# Substitutions in a minibinder against UPF0235 protein EF513_02405

The target was UPF0235 protein EF513_02405 from a Rickettsiales endosymbiont of *Stachyamoeba lipophora*.

Target sequence: MVRGLGLFQEYLPFQIIDNYILLLVKASPNAAKNNFGKMLEIASGKWAVKIMVTAKPKDNEANEAIIKFLSEFLKIAKSKIAIITGNTSKIKTVKINENSPEVVIRLKSLL

Starting binder: SPPPTPEEREQMRRADLRIVRNLSPLFLDLVREGELTLAELRENLRQLVENVSKNEDGPTVAEIRRIVEAVLAEAEAEQ

Co-folded model of the target and the binder:
């Protein structure tokens, strides 16, 4: 790992695992509308994308909004996006069953 | 669509196990950093087992639990 490139890779809130992408999300409540916020460090060397939501993060409405929002942003079907942990928590893990270059480029645009 | 080949099933199984191996210790790190409670870690590990085991072409519950239970035991010993 090249030192400078490693620092950029260490700031990624997503990881490509074979045919899947794992994305770490921190849901932030009480927004006027659903939107992306800044990336933030949630543990040493572990980063998440902040998604501002109108509903409370523990509500199913927030989870459905996150899936819909990511589906529209990444231009992939909602069925390819699942929250696999953190359904009732602010820190959520999203599994994306698509790793095309177009999806990766769109994810990188959030950095 | 046609059923997956044996090679595709093995790729699915390996990918799903990698998800479990990457996330389980992350949750412990998040508890250590104060970003998750121990209760949230337990629920995340339960969800991980449930969600990954739904894929009948993926790893068995036993394979997933071996990884998850090791992390849970470590987390509880630190309490």
């Amino acid at each position: 790992m090249v030192r400078g490139l490693g620092l950029f890779q260490e700031y990624l809130p997503f990881q490509i695992i074979d045919n899947y992408i794992l994305l770490l999300v921190k849901a932030s409540p009480n927004a006027a509308k659903n939107n992306f916020g800044k990336m933030l460090e949630i543990a040493s060397g572990k980063w998440a994308v902040k998604i501002m939501v109108t509903a409370k993060p523990k509500d199913n409405e927030a989870n459905e909004a996150i899936i819909k929002f990511l589906s529209e942003f990444l231009k992939i079907a909602k069925s390819k996006i699942a929250i696999i942990t953190g359904n009732t928590s602010k820190i959520k893990t999203v599994k994306i069953n698509e790793n095309s270059p177009e999806v990766v480029i769109r994810l990188k645009s959030l950095l | 669509s046609p059923p997956p080949t044996p090679e595709e099933r093995e790729q699915m199984r390996r990918a799903d196990l990698r998800i479990v191996r990457n996330l389980s210790p992350l949750f412990l790190d998040l508890v250590r950093e104060g970003e998750l409670t121990l209760a949230e870690l337990r629920e995340n590990l339960r969800q991980l087992v449930e969600n990954v085991s739904k894929n009948e072409d993926g790893p068995t519950v036993a394979e997933i639990r071996r990884i998850v239970e090791a992390v849970l035991a470590e987390a509880e010993a630190e309490q």

All structures and binding outcomes described here came from computation rather than experiment.

## 1. F27I

F27I had an unfavorable effect on predicted binding, so the starting design remained the baseline. In binder helix 1, isoleucine still rested against target Thr85, as phenylalanine had. However, binder Gln47 lost its contact with that threonine, and binder Glu40 lost its hydrogen bond to target Ser89. The larger ring may have helped position helix 2, which carried both residues.

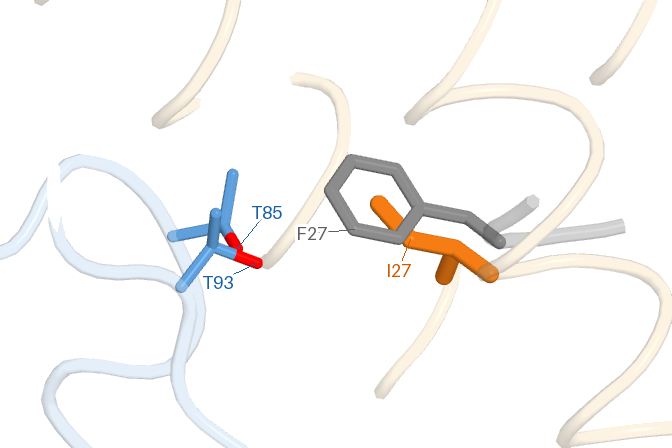
F27I near target Thr85 and Thr93, with the old side chain gray, the new one orange and target residues blue. In every panel, a dashed line is a polar contact in that particular model; the text follows the consensus of the predictions, so the two can differ.

## 2. F27V+D29E+E35K

For the F27V+D29E+E35K mutant, binding probably deteriorated sharply, and no reliable complex was modelled. Valine shrank the side chain facing target Thr85, glutamate lengthened one that had grazed target Lys46, and lysine reversed the charge paired with target Lys26. Their individual effects could not be separated.

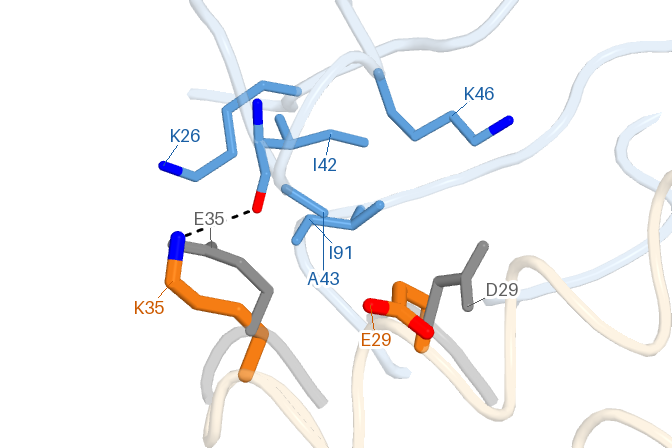
E35K and D29E near target Lys26, Ile42 and Lys46.

## 3. L23T

In the L23T mutant, predicted binding was weaker than in the baseline. Leucine in binder helix 1 had lain against target Leu22, Ile84 and Thr93, whereas threonine reached only Thr93. A short, polar side chain probably covered this largely nonpolar strand surface poorly.

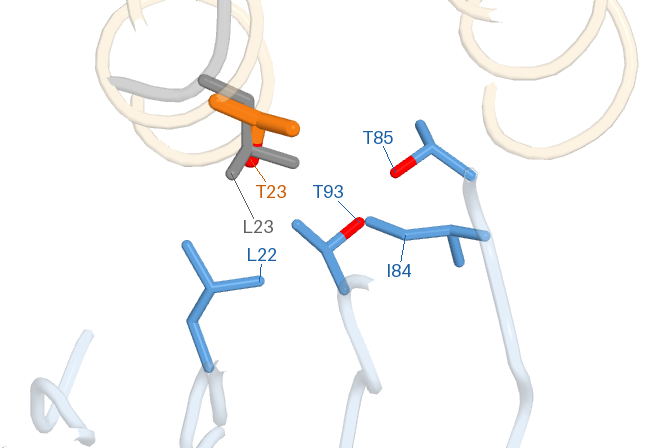
L23T near target Leu22, Ile84 and Thr93.

## 4. L23F+E33V+Q47K

Taken together, L23F+E33V+Q47K appeared to disfavor binding strongly in the prediction, which yielded no dependable pose. The mutant put a bulky ring at the site facing target Leu22, shortened the side chain beside target Ala43, and added positive charge near target Gly86 and Asn87. Any of these could have contributed.

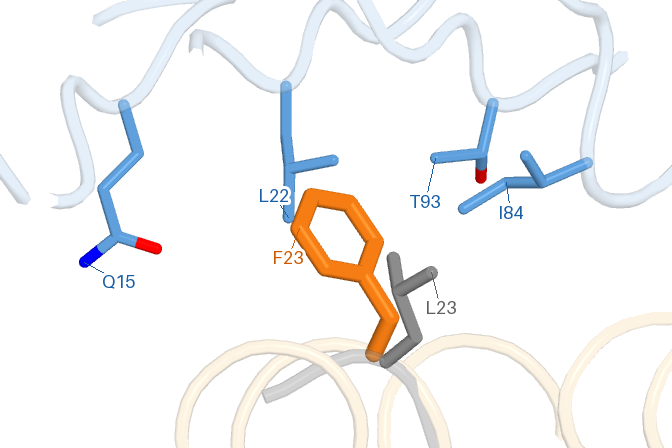
L23F near target Leu22, Ile84 and Thr93.

## 5. L36V

With L36V, the binder's modelled hold on the target loosened markedly. Leucine had extended from the loop between the binder's helices to target Ile91. Valine only brushed target Ser89, and binder Glu40 lost its hydrogen bond to that serine. Valine was apparently too short to maintain the hydrophobic contact.

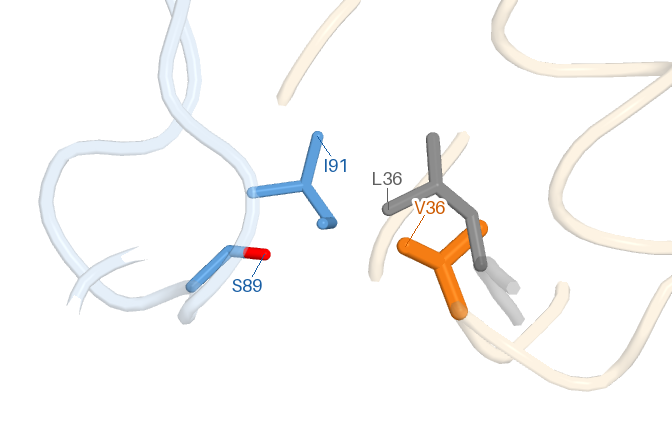
L36V near target Ser89 and Ile91.

## 6. E40G

Our model estimated that E40G greatly diminished binding. Glycine in binder helix 2 could not replace the glutamate's hydrogen bond to target Ser89. Binder Glu35, Leu36 and Asn44 also lost contacts with target Lys26, Ile91 and Thr85, respectively. Because glycine tends to destabilize helices, these wider losses may have reflected a loosening of the whole segment.

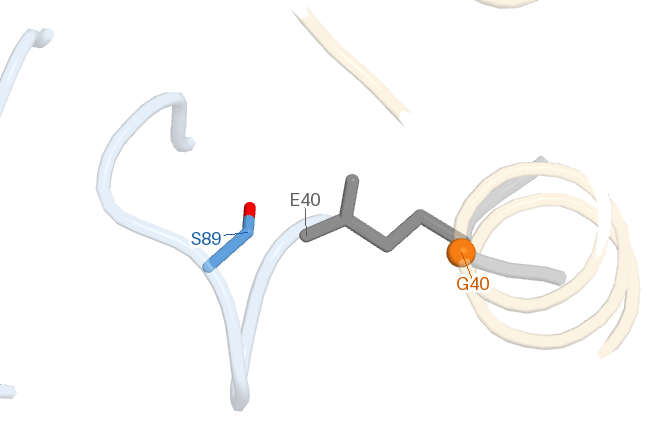
E40G near target Ser89.

## 7. L30K

The predicted effect of L30K on binding was highly unfavorable. Leucine in binder helix 1 had pressed against target Ile42, but the lysine mutant could not be placed reliably on the target. Burying a charge against a hydrophobic side chain was a likely cost.

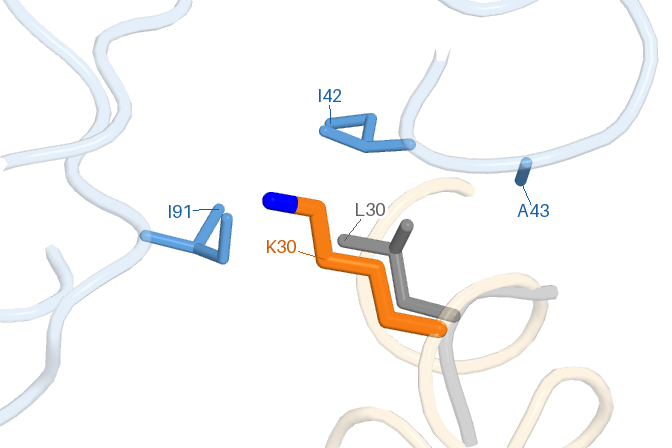
L30K laid onto the earlier design's pose, near target Ile42, Ala43 and Ile91.

## 8. D29Q

For the D29Q mutant, predicted binding improved, and it became the baseline. Aspartate in binder helix 1 had scarcely reached target Lys46. Glutamine lay against target Ala43 and Lys46 and formed a hydrogen bond with the backbone of target Ser44, as binder Glu33 now did too. Its extra length and its amide, which can donate hydrogen bonds, probably suited this loop.

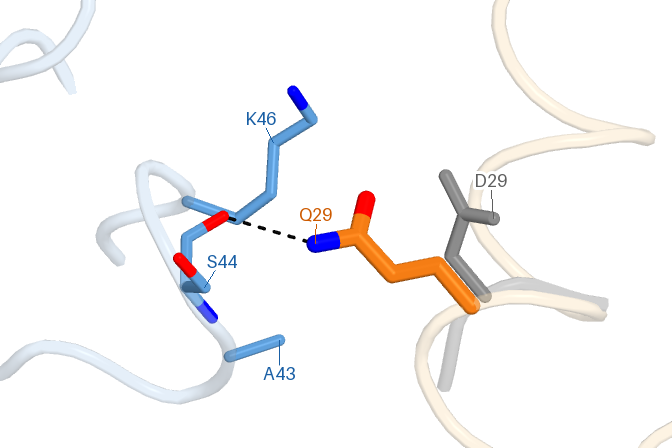
D29Q near target Ala43, Ser44 and Lys46.

## 9. E35V

In the E35V mutant, computed binding was about as strong as in the baseline, and the substitution was not kept. Valine in the binder loop gave up the salt bridge to target Lys26 and only skimmed target Ile42, Ala43 and Ile91. The salt bridge thus seemed dispensable, although a new contact between binder Asn22 and target Leu7 may have offset its loss.

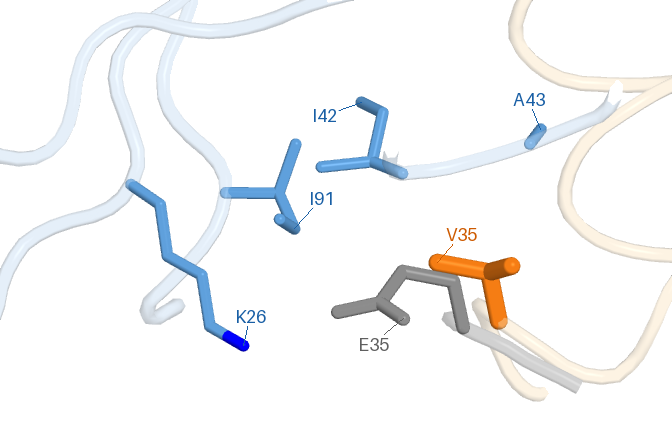
E35V near target Lys26, Ile42 and Ile91.

## 10. L23V+L26M+E35R

As a group, L23V+L26M+E35R appeared roughly neutral for predicted binding, and the baseline stood. Binder Val23 preserved contact with target Leu22 and Thr93, unlike the similarly sized threonine, which suggested that nonpolar character mattered there. Binder Met26 retained target Leu24 but lost Lys46. Binder Arg35 exchanged the salt bridge for a hydrogen bond to the backbone of target Ile42. Gains and losses may have cancelled.

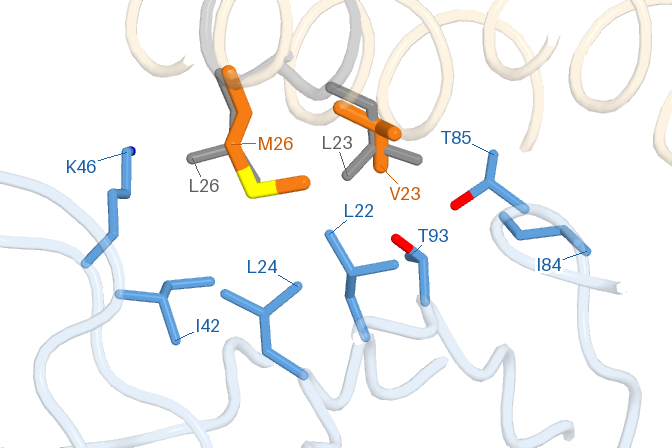
L23V and L26M near target Leu22, Leu24, Lys46 and Thr93.

## 11. N51H

With N51H, the modelled hold on the target was essentially unchanged, and asparagine was retained. In binder helix 2, asparagine had touched target Ile84 and formed a hydrogen bond with its backbone. Histidine lost that bond but contacted both Ile84 and target Lys95, plausibly an even trade.

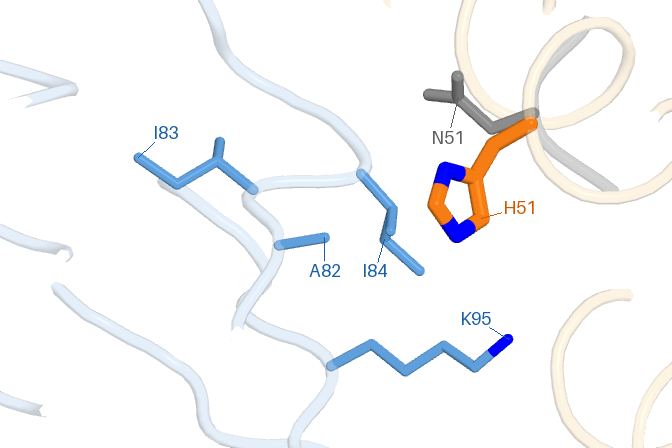
N51H near target Ile84 and Lys95.

## 12. D16I+I19M+Q47L

Our model estimated that D16I+I19M+Q47L reduced binding. Binder position 16 remained marginal to the interface, and binder Met19 kept the isoleucine's contacts with target Tyr20, Leu22 and Lys95. Binder Leu47 still met target Thr85, but its nonpolar side chain could not form the glutamine's hydrogen bonds to the backbone of target Gly86 and Asn87. This was a plausible cause, though it was not tested separately.

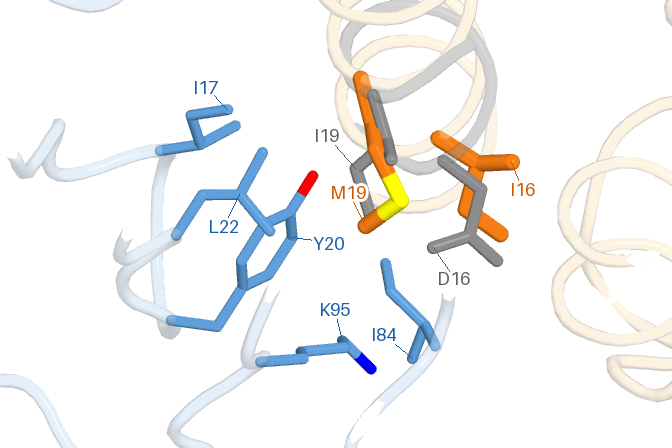
I19M and D16I near target Tyr20, Leu22 and Lys95.

## 13. L48N

L48N had a strongly unfavorable effect on computed binding. Leucine in binder helix 2 had sat against target Thr85, whereas asparagine made only glancing contact with Thr85 and Ile84. Binder Gln47 also lost its contact with Thr85, and binder Glu40 its bond to target Ser89. A hydrophobic side chain here probably helped seat the helix.

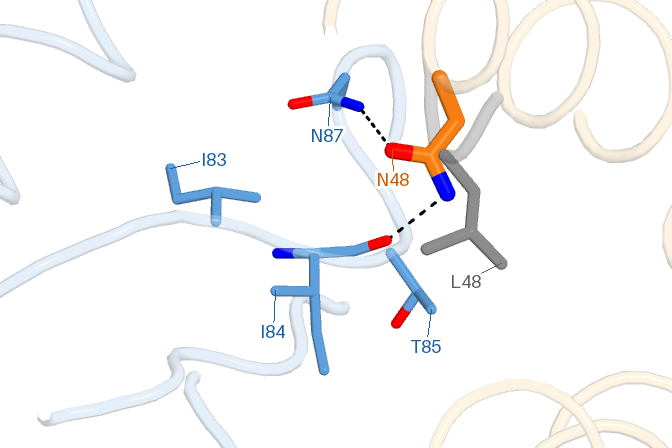
L48N near target Ile84 and Thr85, with the old binder laid onto the new pose.

## 14. M12R+Q47E+E56Q

For the M12R+Q47E+E56Q mutant, binding probably stayed about the same, and the baseline was kept. Binder positions 12 and 56 had no persistent contact with the target before or after. Binder Glu47 preserved the glutamine's interactions and added a further hydrogen bond to target Asn87, without an evident net benefit.

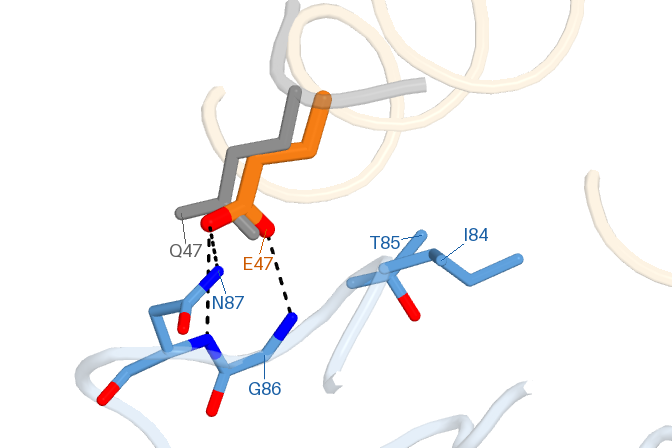
Q47E near target Thr85, Gly86 and Asn87.

## 15. L30I

In the L30I mutant, predicted binding was weaker than in the baseline. Both isomers contacted target Ile42, so the contacts did not explain the decline. Branching next to the backbone may have made isoleucine a poorer fit in binder helix 1.

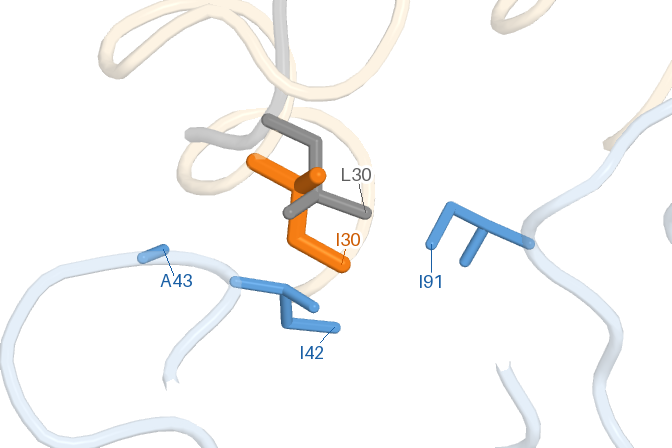
L30I near target Ile42, Ala43 and Ile91.

## 16. N22V+L30F+Q47E

In combination, N22V+L30F+Q47E appeared to favor binding in the model, and this mutant became the baseline. Binder Val22 exchanged a hydrogen bond to target Gln15 for nonpolar contact with target Ile17. Binder Phe30 spread across target Ile42, Ala43, Lys46 and Ile91, where leucine had met only Ile42. Binder Glu47 again added a bond to target Asn87. Since Q47E had appeared in a neutral mutant, the hydrophobic substitutions were the likelier contributors, but neither was isolated.

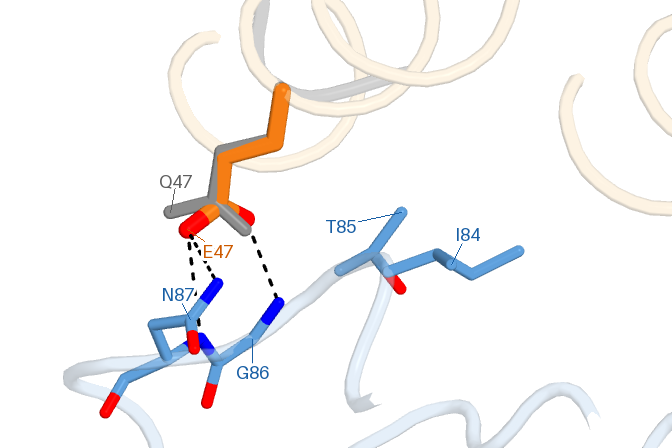
Q47E near target Thr85, Gly86 and Asn87.

## 17. R18H+L23F+E33M

With R18H+L23F+E33M, the predicted hold on the target loosened, and the mutant was discarded. Binder His18 lost the arginine's salt bridge to target Asp18 and its contact with target Ile17. Binder Phe23 additionally reached target Leu24, while binder Met33 lay against target Leu40 and Ile42 in place of bonding to the Ser44 backbone. The pose shifted, and the new hydrophobic contacts apparently did not compensate for the interactions lost.

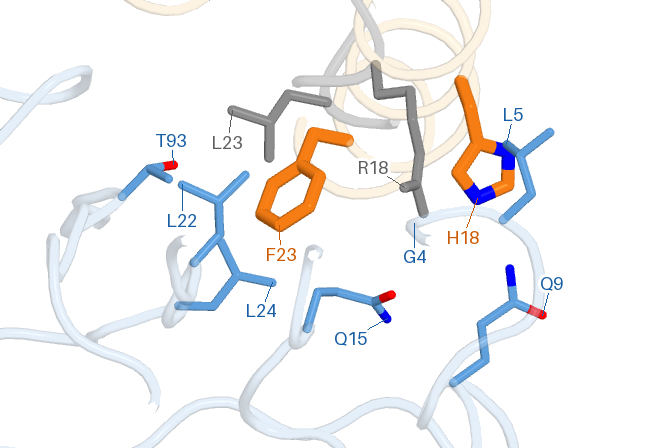
L23F and R18H near target Leu5, Leu22, Leu24 and Thr93.

## Final design

The best design was mutant 16, which carried N22V+D29Q+L30F+Q47E relative to the start. Its predicted binding was far better than the starting design's, and its interface was modelled with confidence.

Final binder: SPPPTPEEREQMRRADLRIVRVLSPLFLQFVREGELTLAELRENLRELVENVSKNEDGPTVAEIRRIVEAVLAEAEAEQ

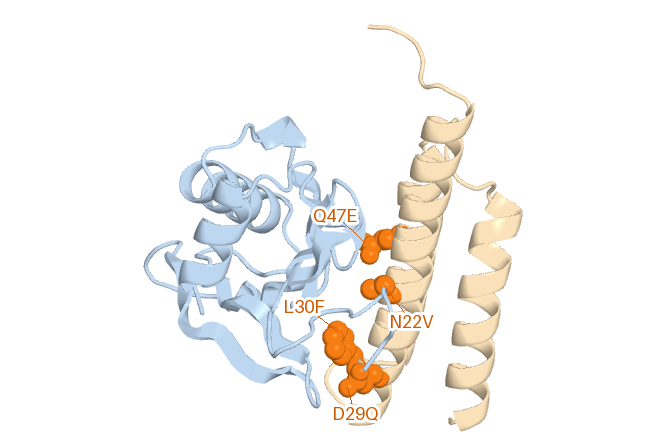
The final complex, with the target pale blue, the binder pale orange and side chains that differ from the start as orange spheres.

## What the predictions favored

The predictions favored hydrophobic side chains across the target's strands. These included phenylalanine at binder position 27 and leucine at 48 against target Thr85, leucine at 36 against target Ile91, and an aliphatic residue at 23 against target Leu22 and Thr93. Binder Ile19 and Leu26 extended this surface. The best design also placed phenylalanine at 30 and valine at 22, facing target Ile42 and Ile17, respectively.

The target's loops favored polar partners: glutamine at binder position 29 for the Ser44 backbone, glutamate at 40 for Ser89, and glutamine or glutamate at 47 for Gly86 and Asn87. Binder Arg18, Glu33 and Asn44 also made polar contacts, although none was tested alone. Binder positions 35 and 51 tolerated some variation.

The predictions argued against polar or charged residues at binder positions 23, 30 and 48, isoleucine at 27 or 30, valine at 36 and glycine at 40. Phenylalanine at 23 and lysine or leucine at 47 were also doubtful choices, though they were seen only alongside other substitutions.